Side-chain substitutions in a minibinder against a LIM domain protein

The target was a bacterial LIM zinc-binding domain-containing protein.

Target sequence: MDRANKPLPNDWRRQGQERYLRGVRLIPRAYRPYRPGWEHDHCEFCGAKFSCHEGDLKDGYSTEDGYHWLCAQCFADFKDEFAWELGEEVPEEPG

Starting binder sequence: GIVKEIIKILKEAYKKGRPIKITDPEGTYLLDGKNKERDAKIVEITVKLLEEELKKPIPAKILIFDKDDGLFLVQFSSGEVLRIEIQ

Backbone model:
Amino acid sequence: MDRANKPLPNDWRRQGQERYLRGVRLIPRAYRPYRPGWEHDHCEFCGAKFSCHEGDLKDGYSTEDGYHWLCAQCFADFKDEFAWELGEEVPEEPG
Amino acid sequence: GIVKEIIKILKEAYKKGRPIKITDPEGTYLLDGKNKERDAKIVEITVKLLEEELKKPIPAKILIFDKDDGLFLVQFSSGEVLRIEIQ
Repeated sequence: MDRANKPLPNDWRRQGQERYLRGVRLIPRAYRPYRPGWEHDHCEFCGAKFSCHEGDLKDGYSTEDGYHWLCAQCFADFKDEFAWELGEEVPEEPG
Repeated sequence: GIVKEIIKILKEAYKKGRPIKITDPEGTYLLDGKNKERDAKIVEITVKLLEEELKKPIPAKILIFDKDDGLFLVQFSSGEVLRIEIQ
């Protein structure tokens, strides 16, 4: 149940993302729009929607700049193939 | 067909100034008006690729057509995928 499935060689989710996502650092995060006026994003692999609205994904993995998002399933499925580095959100300084 | 509808949707979104992410095998591009000449060229190239694919005897596969969420994935006969996301 928690184990990632190894995608088949012809998995439709492969769309050339290795050119911009291979070896990148991905950070588990609560979804937040890329910038003011941004309303939603989609998993870079399966297209699952992230937004602040009910019914959409509220967390996943993003590149450090928050521009690219992955759902948890696609992260688990492709992390070895894409050699992603798992990052951590930097904690706010104690107040 | 659906490819023609995607071309129409892309052109309308661009004309209205909506931010667009276009992803192809070369990379991912944000069309947000910060470089209007570049953005116009990317739209032109994307439309041309889609129009050329329409002329082929084997139709493109439409992996996702989600007008409400602004997500479109087209797999060309070459196997390469074009991804269009509209804010």

All structures and binding effects described here were inferred by computation, not observed in experiments.

The first mutant changed the binder from T to V at position 28, I to K at 58 and D to K at 68. T28, on strand 2, lay against target Y20 and H68, while the two loop residues had no steady partner. Versus the starting design, the mutant was predicted to bind better. V28 touched only Y20, and neither lysine engaged the target. A nonpolar valine may suit that aromatic ring, though its effect was not isolated. This mutant became the parent.

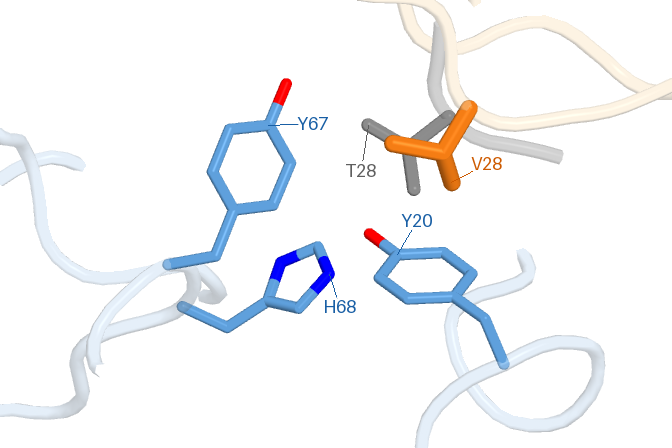
T to V at position 28, with the old side chain gray, the new one orange, and target Y20, Y67 and H68 blue. Dashes in these pictures mark polar contacts in a single prediction; some don't hold up in repeat predictions, and the text doesn't count them.

The second mutant combined T to S at position 23, D to N at 32 and L to M at 73. T23 touched target Y20, D32 formed a salt bridge with target R35, and L73 met target Q15. With these applied, predicted binding was greatly reduced. No reliable complex emerged, so lost packing and charge pairing were only possible causes.

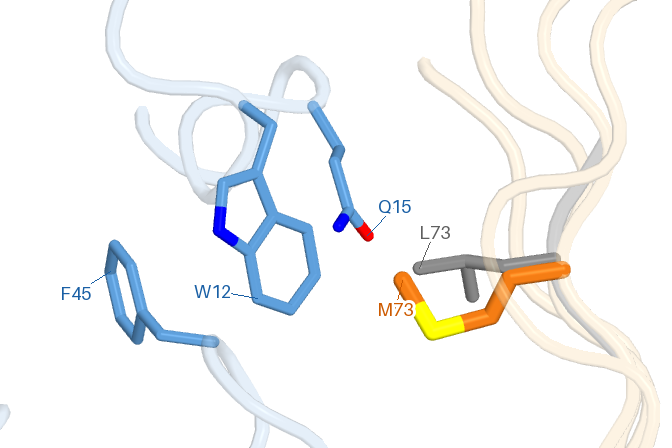
L to M at position 73, near target W12, Q15 and F45.

Next came K to E at position 34, V to I at 81 and R to K at 83. K34 sat near the like-charged target R35. On strand 5, V81 touched target Q15, and R83 hydrogen-bonded to the backbone of target H42, C43 and E44. The modelled binder was left far less able to bind and could not be placed with confidence. Disturbing the arginine's bonds may have outweighed any relief of repulsion.

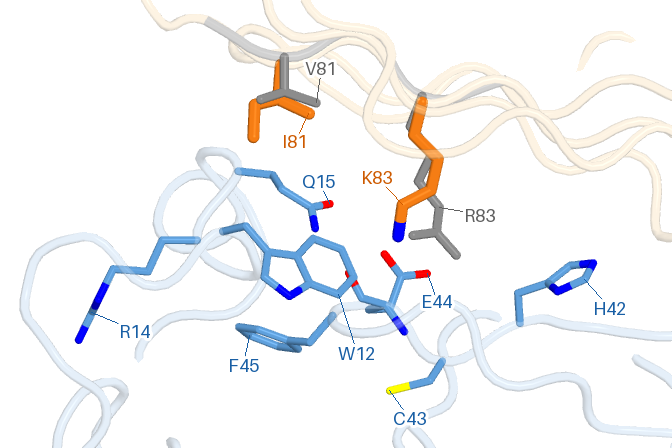
R to K at position 83 and V to I at 81, overlaid on the earlier pose near target Q15, H42, C43 and E44.

The fourth mutant joined E to Q at position 26, a loop site that grazed target R19, with D to N at 32 and V to I at 81, the neighbors of target R35 and Q15. Its complex was expected to form much less readily. No dependable structure showed why, although both amides removed negative charge near target arginines.

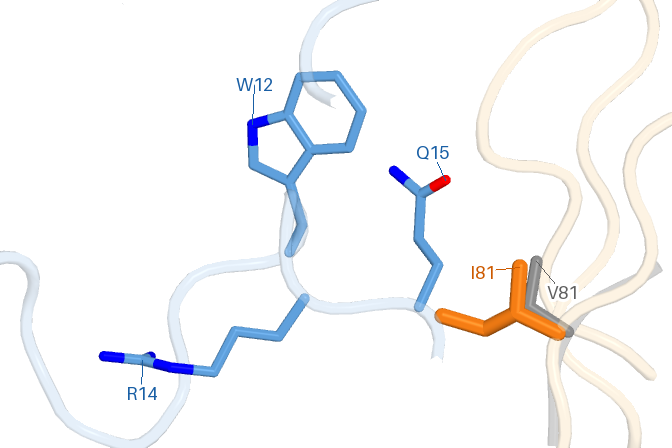
V to I at position 81, overlaid on the earlier pose near target W12, R14 and Q15.

The fifth mutant carried only Q to R at position 75, on strand 4, where glutamine had no lasting contact. The substitution improved predicted binding. R75 hydrogen-bonded to the backbone of target W12 and R14, probably because its longer side chain brought donors within reach of carbonyl oxygens. It was kept in the parent.

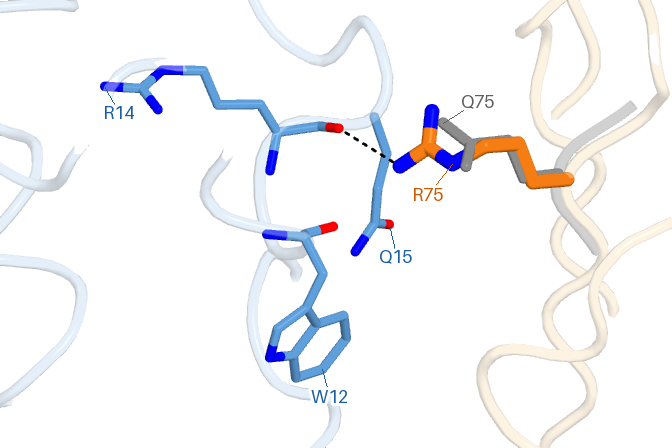
Q to R at position 75, near target W12, R14 and Q15.

The sixth mutant had I to M at position 2, F to Y at 65 and L to V at 73. Only L73 had touched the target, at Q15. Versus the parent, it bound better in the prediction. V73 hardly reached Q15, binder L63 now packed there, and R75 lost its bond to target W12. The smaller valine may have made room for L63, but the contacts gave no clear explanation. All three substitutions were carried forward.

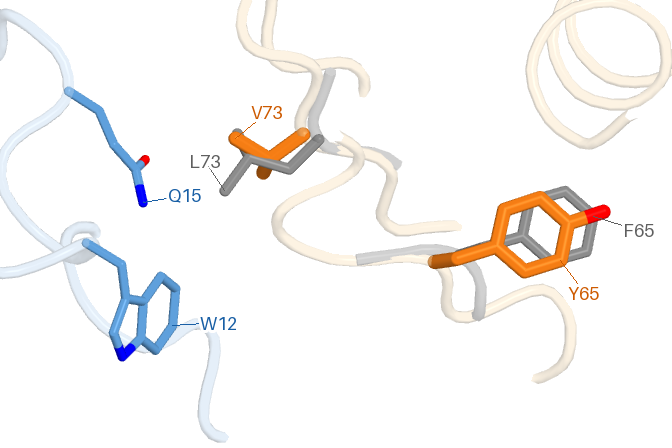
L to V at position 73 and F to Y at 65, near target W12 and Q15.

The seventh mutant made P to T at position 25, R to V at 83 and Q to L at 87. The P25 backbone bonded to target R19, R83 held the target backbone from H42 to E44, and Q87 touched target W38 and bonded to the backbone of E39 and H40. With these applied, computed binding was sharply reduced, and no convincing arrangement was found. Valine and leucine side chains cannot form hydrogen bonds, a likely cause.

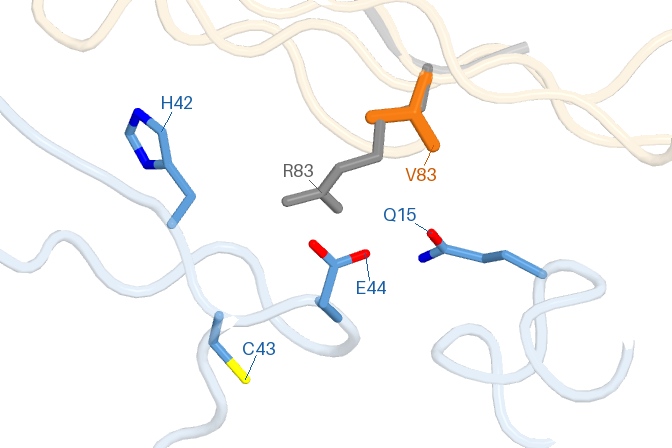
R to V at position 83, overlaid on the earlier pose near target H42, C43 and E44.

R to K at position 83 was then made alone, at the residue bonded to target H42, C43 and E44. This variant was predicted to leave the binder far less able to bind, and it yielded no reliable complex. Charge alone was evidently insufficient. Arginine's broad guanidinium group can span several carbonyls in a way that lysine's single amine probably could not.

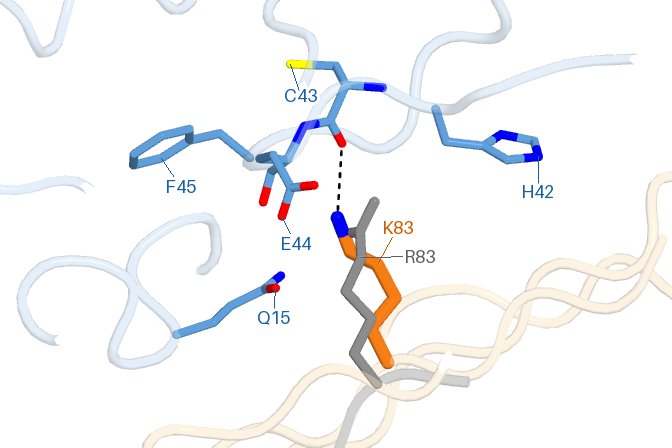
R to K at position 83, near target H42, C43 and E44.

The ninth mutant combined L to I at position 30, L to F at 71 and R to T at 75. L30 rested on target W38 and Y67, L71 on target H42 and G47, and R75 bonded to target R14. The complex was expected to form far less readily. I30 and F71 kept the same partners, but T75 had none, and binder K21 and I64 lost their packing against target Y67 and W12, respectively. Shorter reach at 75 and altered shapes may both have contributed.

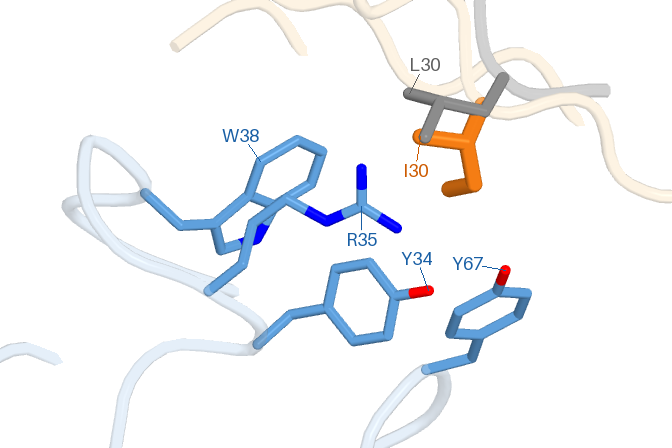
L to I at position 30, near target W38 and Y67.

The tenth mutant carried L to Y at position 63, I to W at 64 and D to S at 69. L63 and I64, on strand 3, contacted target W12, and D69 paired with target K49. The substitutions greatly weakened predicted binding, leaving the binder's placement uncertain. Crowding by the larger rings and loss of the salt bridge were both plausible.

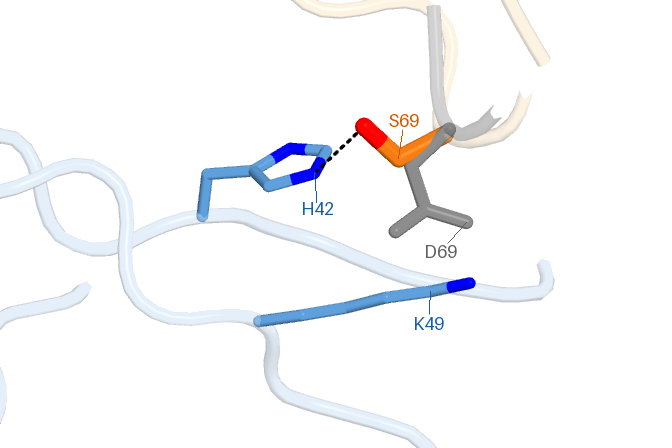
D to S at position 69, near target H42 and K49.

Next were Y to F at position 29, D to M at 32 and I to V at 86. Y29 brushed target Y67, D32 paired with target R35, and the I86 backbone bonded to target H40. Versus the parent, this mutant was computed to bind much worse. V86 kept its bond, F29 made no steady contact, and M32 lay on target W38, probably a poor exchange for a salt bridge. Binder K21 also stopped packing against Y67 and switched its salt bridge from target D41 to E44.

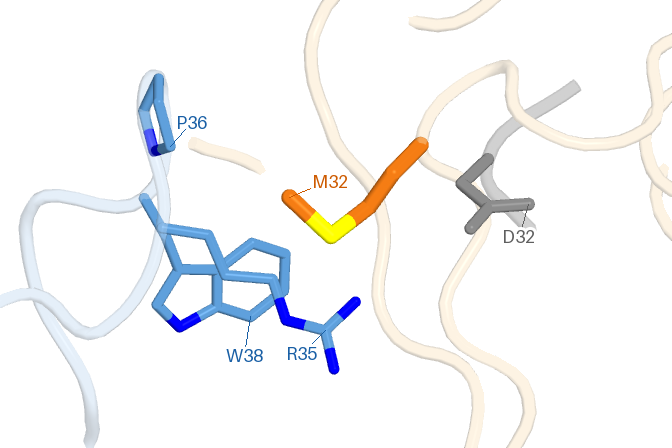
D to M at position 32, near target R35, P36 and W38.

The twelfth mutant had L to R at position 30, D to E at 32 and I to V at 64. On the target, L30 met W38 and Y67, D32 met R35, and I64 met W12. With these applied, modelled binding was greatly reduced. Yet all those partners remained, and both R30 and E32 added target Y34. Binder K21 again lost its D41 pairing and Y67 packing, perhaps displaced by the new positive charge nearby. Added contacts did not ensure a better prediction.

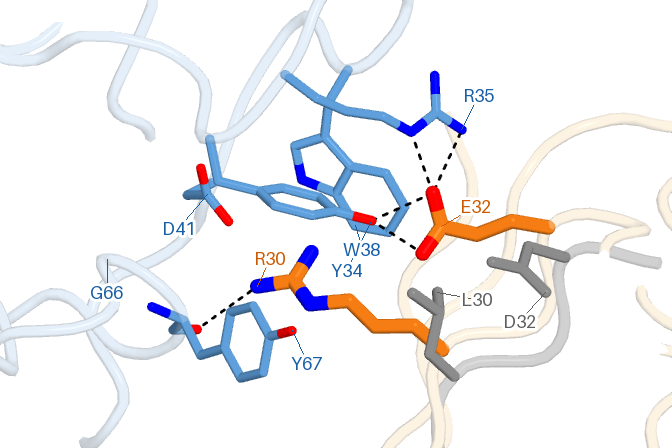
L to R at position 30 and D to E at 32, near target Y34, R35, W38 and Y67.

The thirteenth mutant made G to S at position 1, T to V at 23 and E to D at 44, in the binder's second helix. Only T23, on strand 1, touched the target, at Y20. The variant was predicted to leave the binder better able to bind. V23 stayed on Y20, binder E85 gained packing against target H42, and the D69 backbone lost a bond to target H40. A nonpolar group beside Y20 may again have helped, although credit could not be assigned. This became the parent.

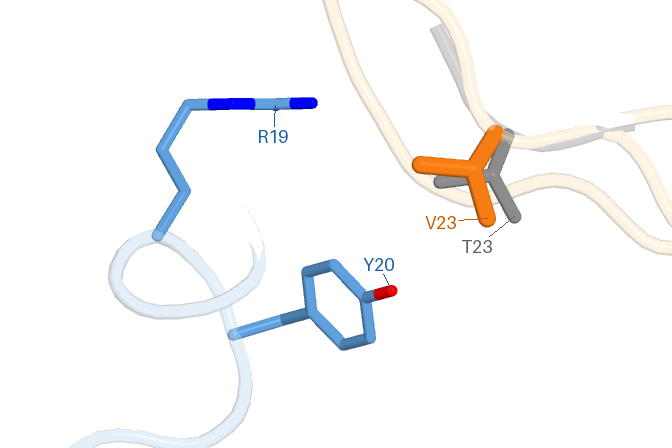
T to V at position 23, near target R19 and Y20.

The fourteenth mutant combined K to Y at position 21, V to E at 23 and L to F at 71. K21 lay against target W38 and Y67 and paired with D41, V23 touched target Y20, and L71 covered target H42 and G47. The complex was expected to form much less readily, and its geometry was unresolved. Removing a salt bridge and putting a charge against Y20 were likely liabilities.

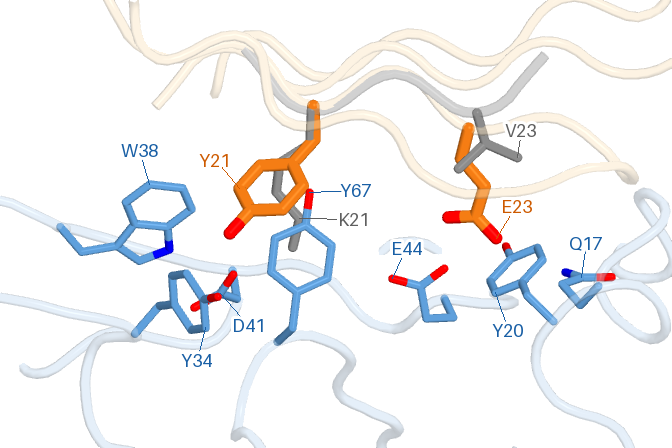
K to Y at position 21 and V to E at 23, overlaid on the earlier pose near target Y20, W38, D41 and Y67.

Then came D to Q at position 24, L to V at 30 and K to G at 34. The D24 backbone bonded to target R19, L30 spanned target W38 and Y67, and K34 lay near target R35. The substitutions strongly weakened computed binding. Q24 and G34 had no steady partners, V30 reached only W38, and binder K21 lost its Y67 packing and its pairing with target D41. Valine may have been too short to span both rings.

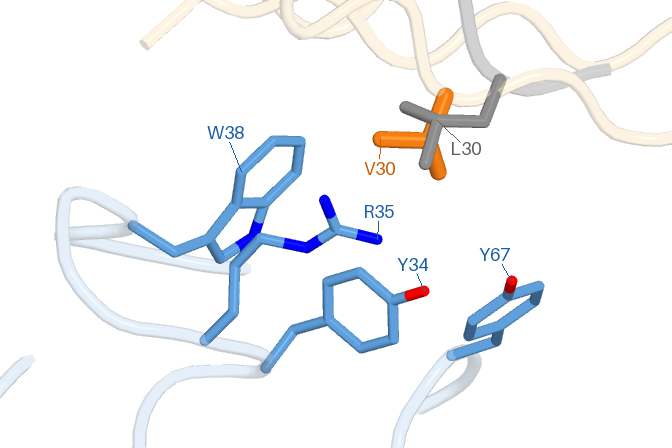
L to V at position 30, near target W38 and Y67.

The sixteenth mutant carried K to I at position 21, L to M at 30 and L to G at 71. K21 and L30 shared target W38 and Y67, and L71 lay over target H42 and G47. Versus the parent, it was predicted to bind far worse, with no trustworthy structure. Isoleucine cannot pair with target D41 and glycine has no side chain to pack, so either could have been responsible.

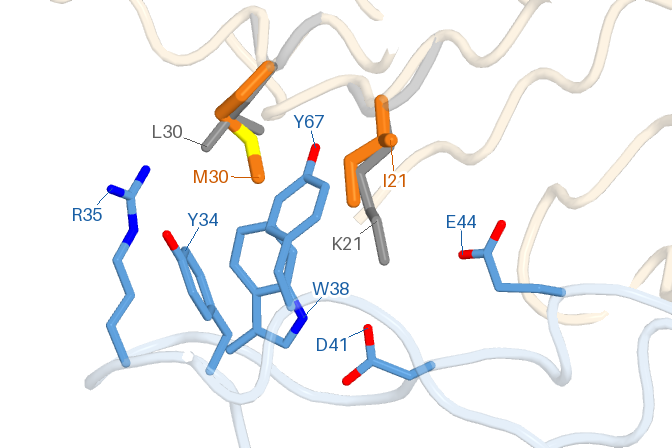
K to I at position 21 and L to M at 30, overlaid on the earlier pose near target W38, D41 and Y67.

The seventeenth mutant had P to D at position 25, K to Q at 34 and L to Y at 63, sites beside target R19, R35 and W12, respectively. With these applied, predicted binding was much reduced. D25 nevertheless formed a salt bridge with R19, and Q34 a hydrogen bond with R35. Losses on the target's aromatic rings may have mattered more, since Y63 left W12 for Q15, V28 left Y20, and K21 stopped packing against Y67.

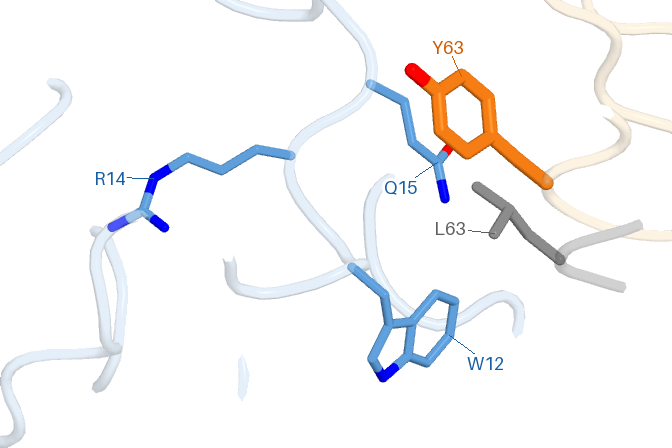
L to Y at position 63, near target W12, R14 and Q15.

The eighteenth mutant changed only D to A at position 69, the loop residue that formed a salt bridge with target K49. The modelled binder was left far less able to bind and had no well-defined placement. This isolated substitution suggested that the carboxylate was an important anchor.

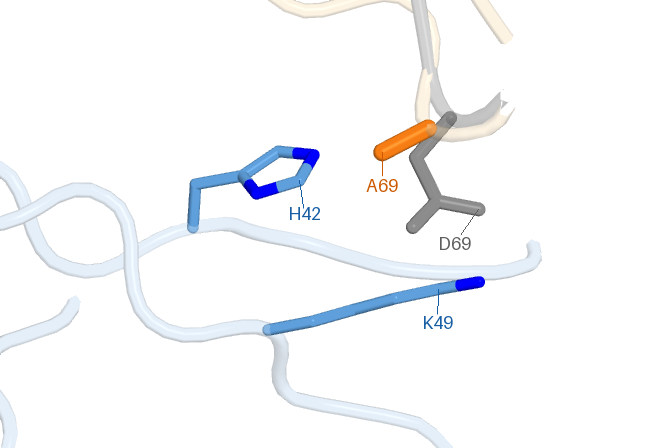
D to A at position 69, near target H42 and K49.

The best design was the thirteenth mutant, which also inherited the substitutions of the first, fifth and sixth. It was predicted to bind far better than the starting design.

Final binder sequence: SMVKEIIKILKEAYKKGRPIKIVDPEGVYLLDGKNKERDAKIVDITVKLLEEELKKPKPAKILIYDKKDGLFVVRFSSGEVLRIEIQ

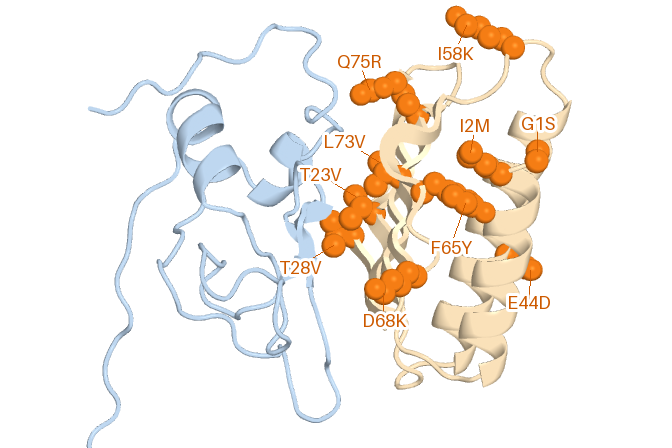
The final complex, with the target pale blue, the binder pale orange and side chains that differ from the start as orange spheres.

For this target, the predictions favored arginines at binder positions 75 and 83 to bond with the target backbone, and aspartate at 69 to pair with target K49. Single substitutions supported all three. Less directly, they favored K21 and L30 against target W38 and Y67, with K21 paired to target D41, and D32 opposite target R35. Modest aliphatic side chains completed the interface: valines at 23 and 28 on target Y20, L63 and I64 on target W12, and L71 on target H42 and G47. The predictions argued against lysine at 83 and against removing the charge at 69 or, less certainly, 32. They also disfavored combinations that put aromatic rings at 63, 64 or 71, or that gained polar contacts while pulling K21 off target Y67.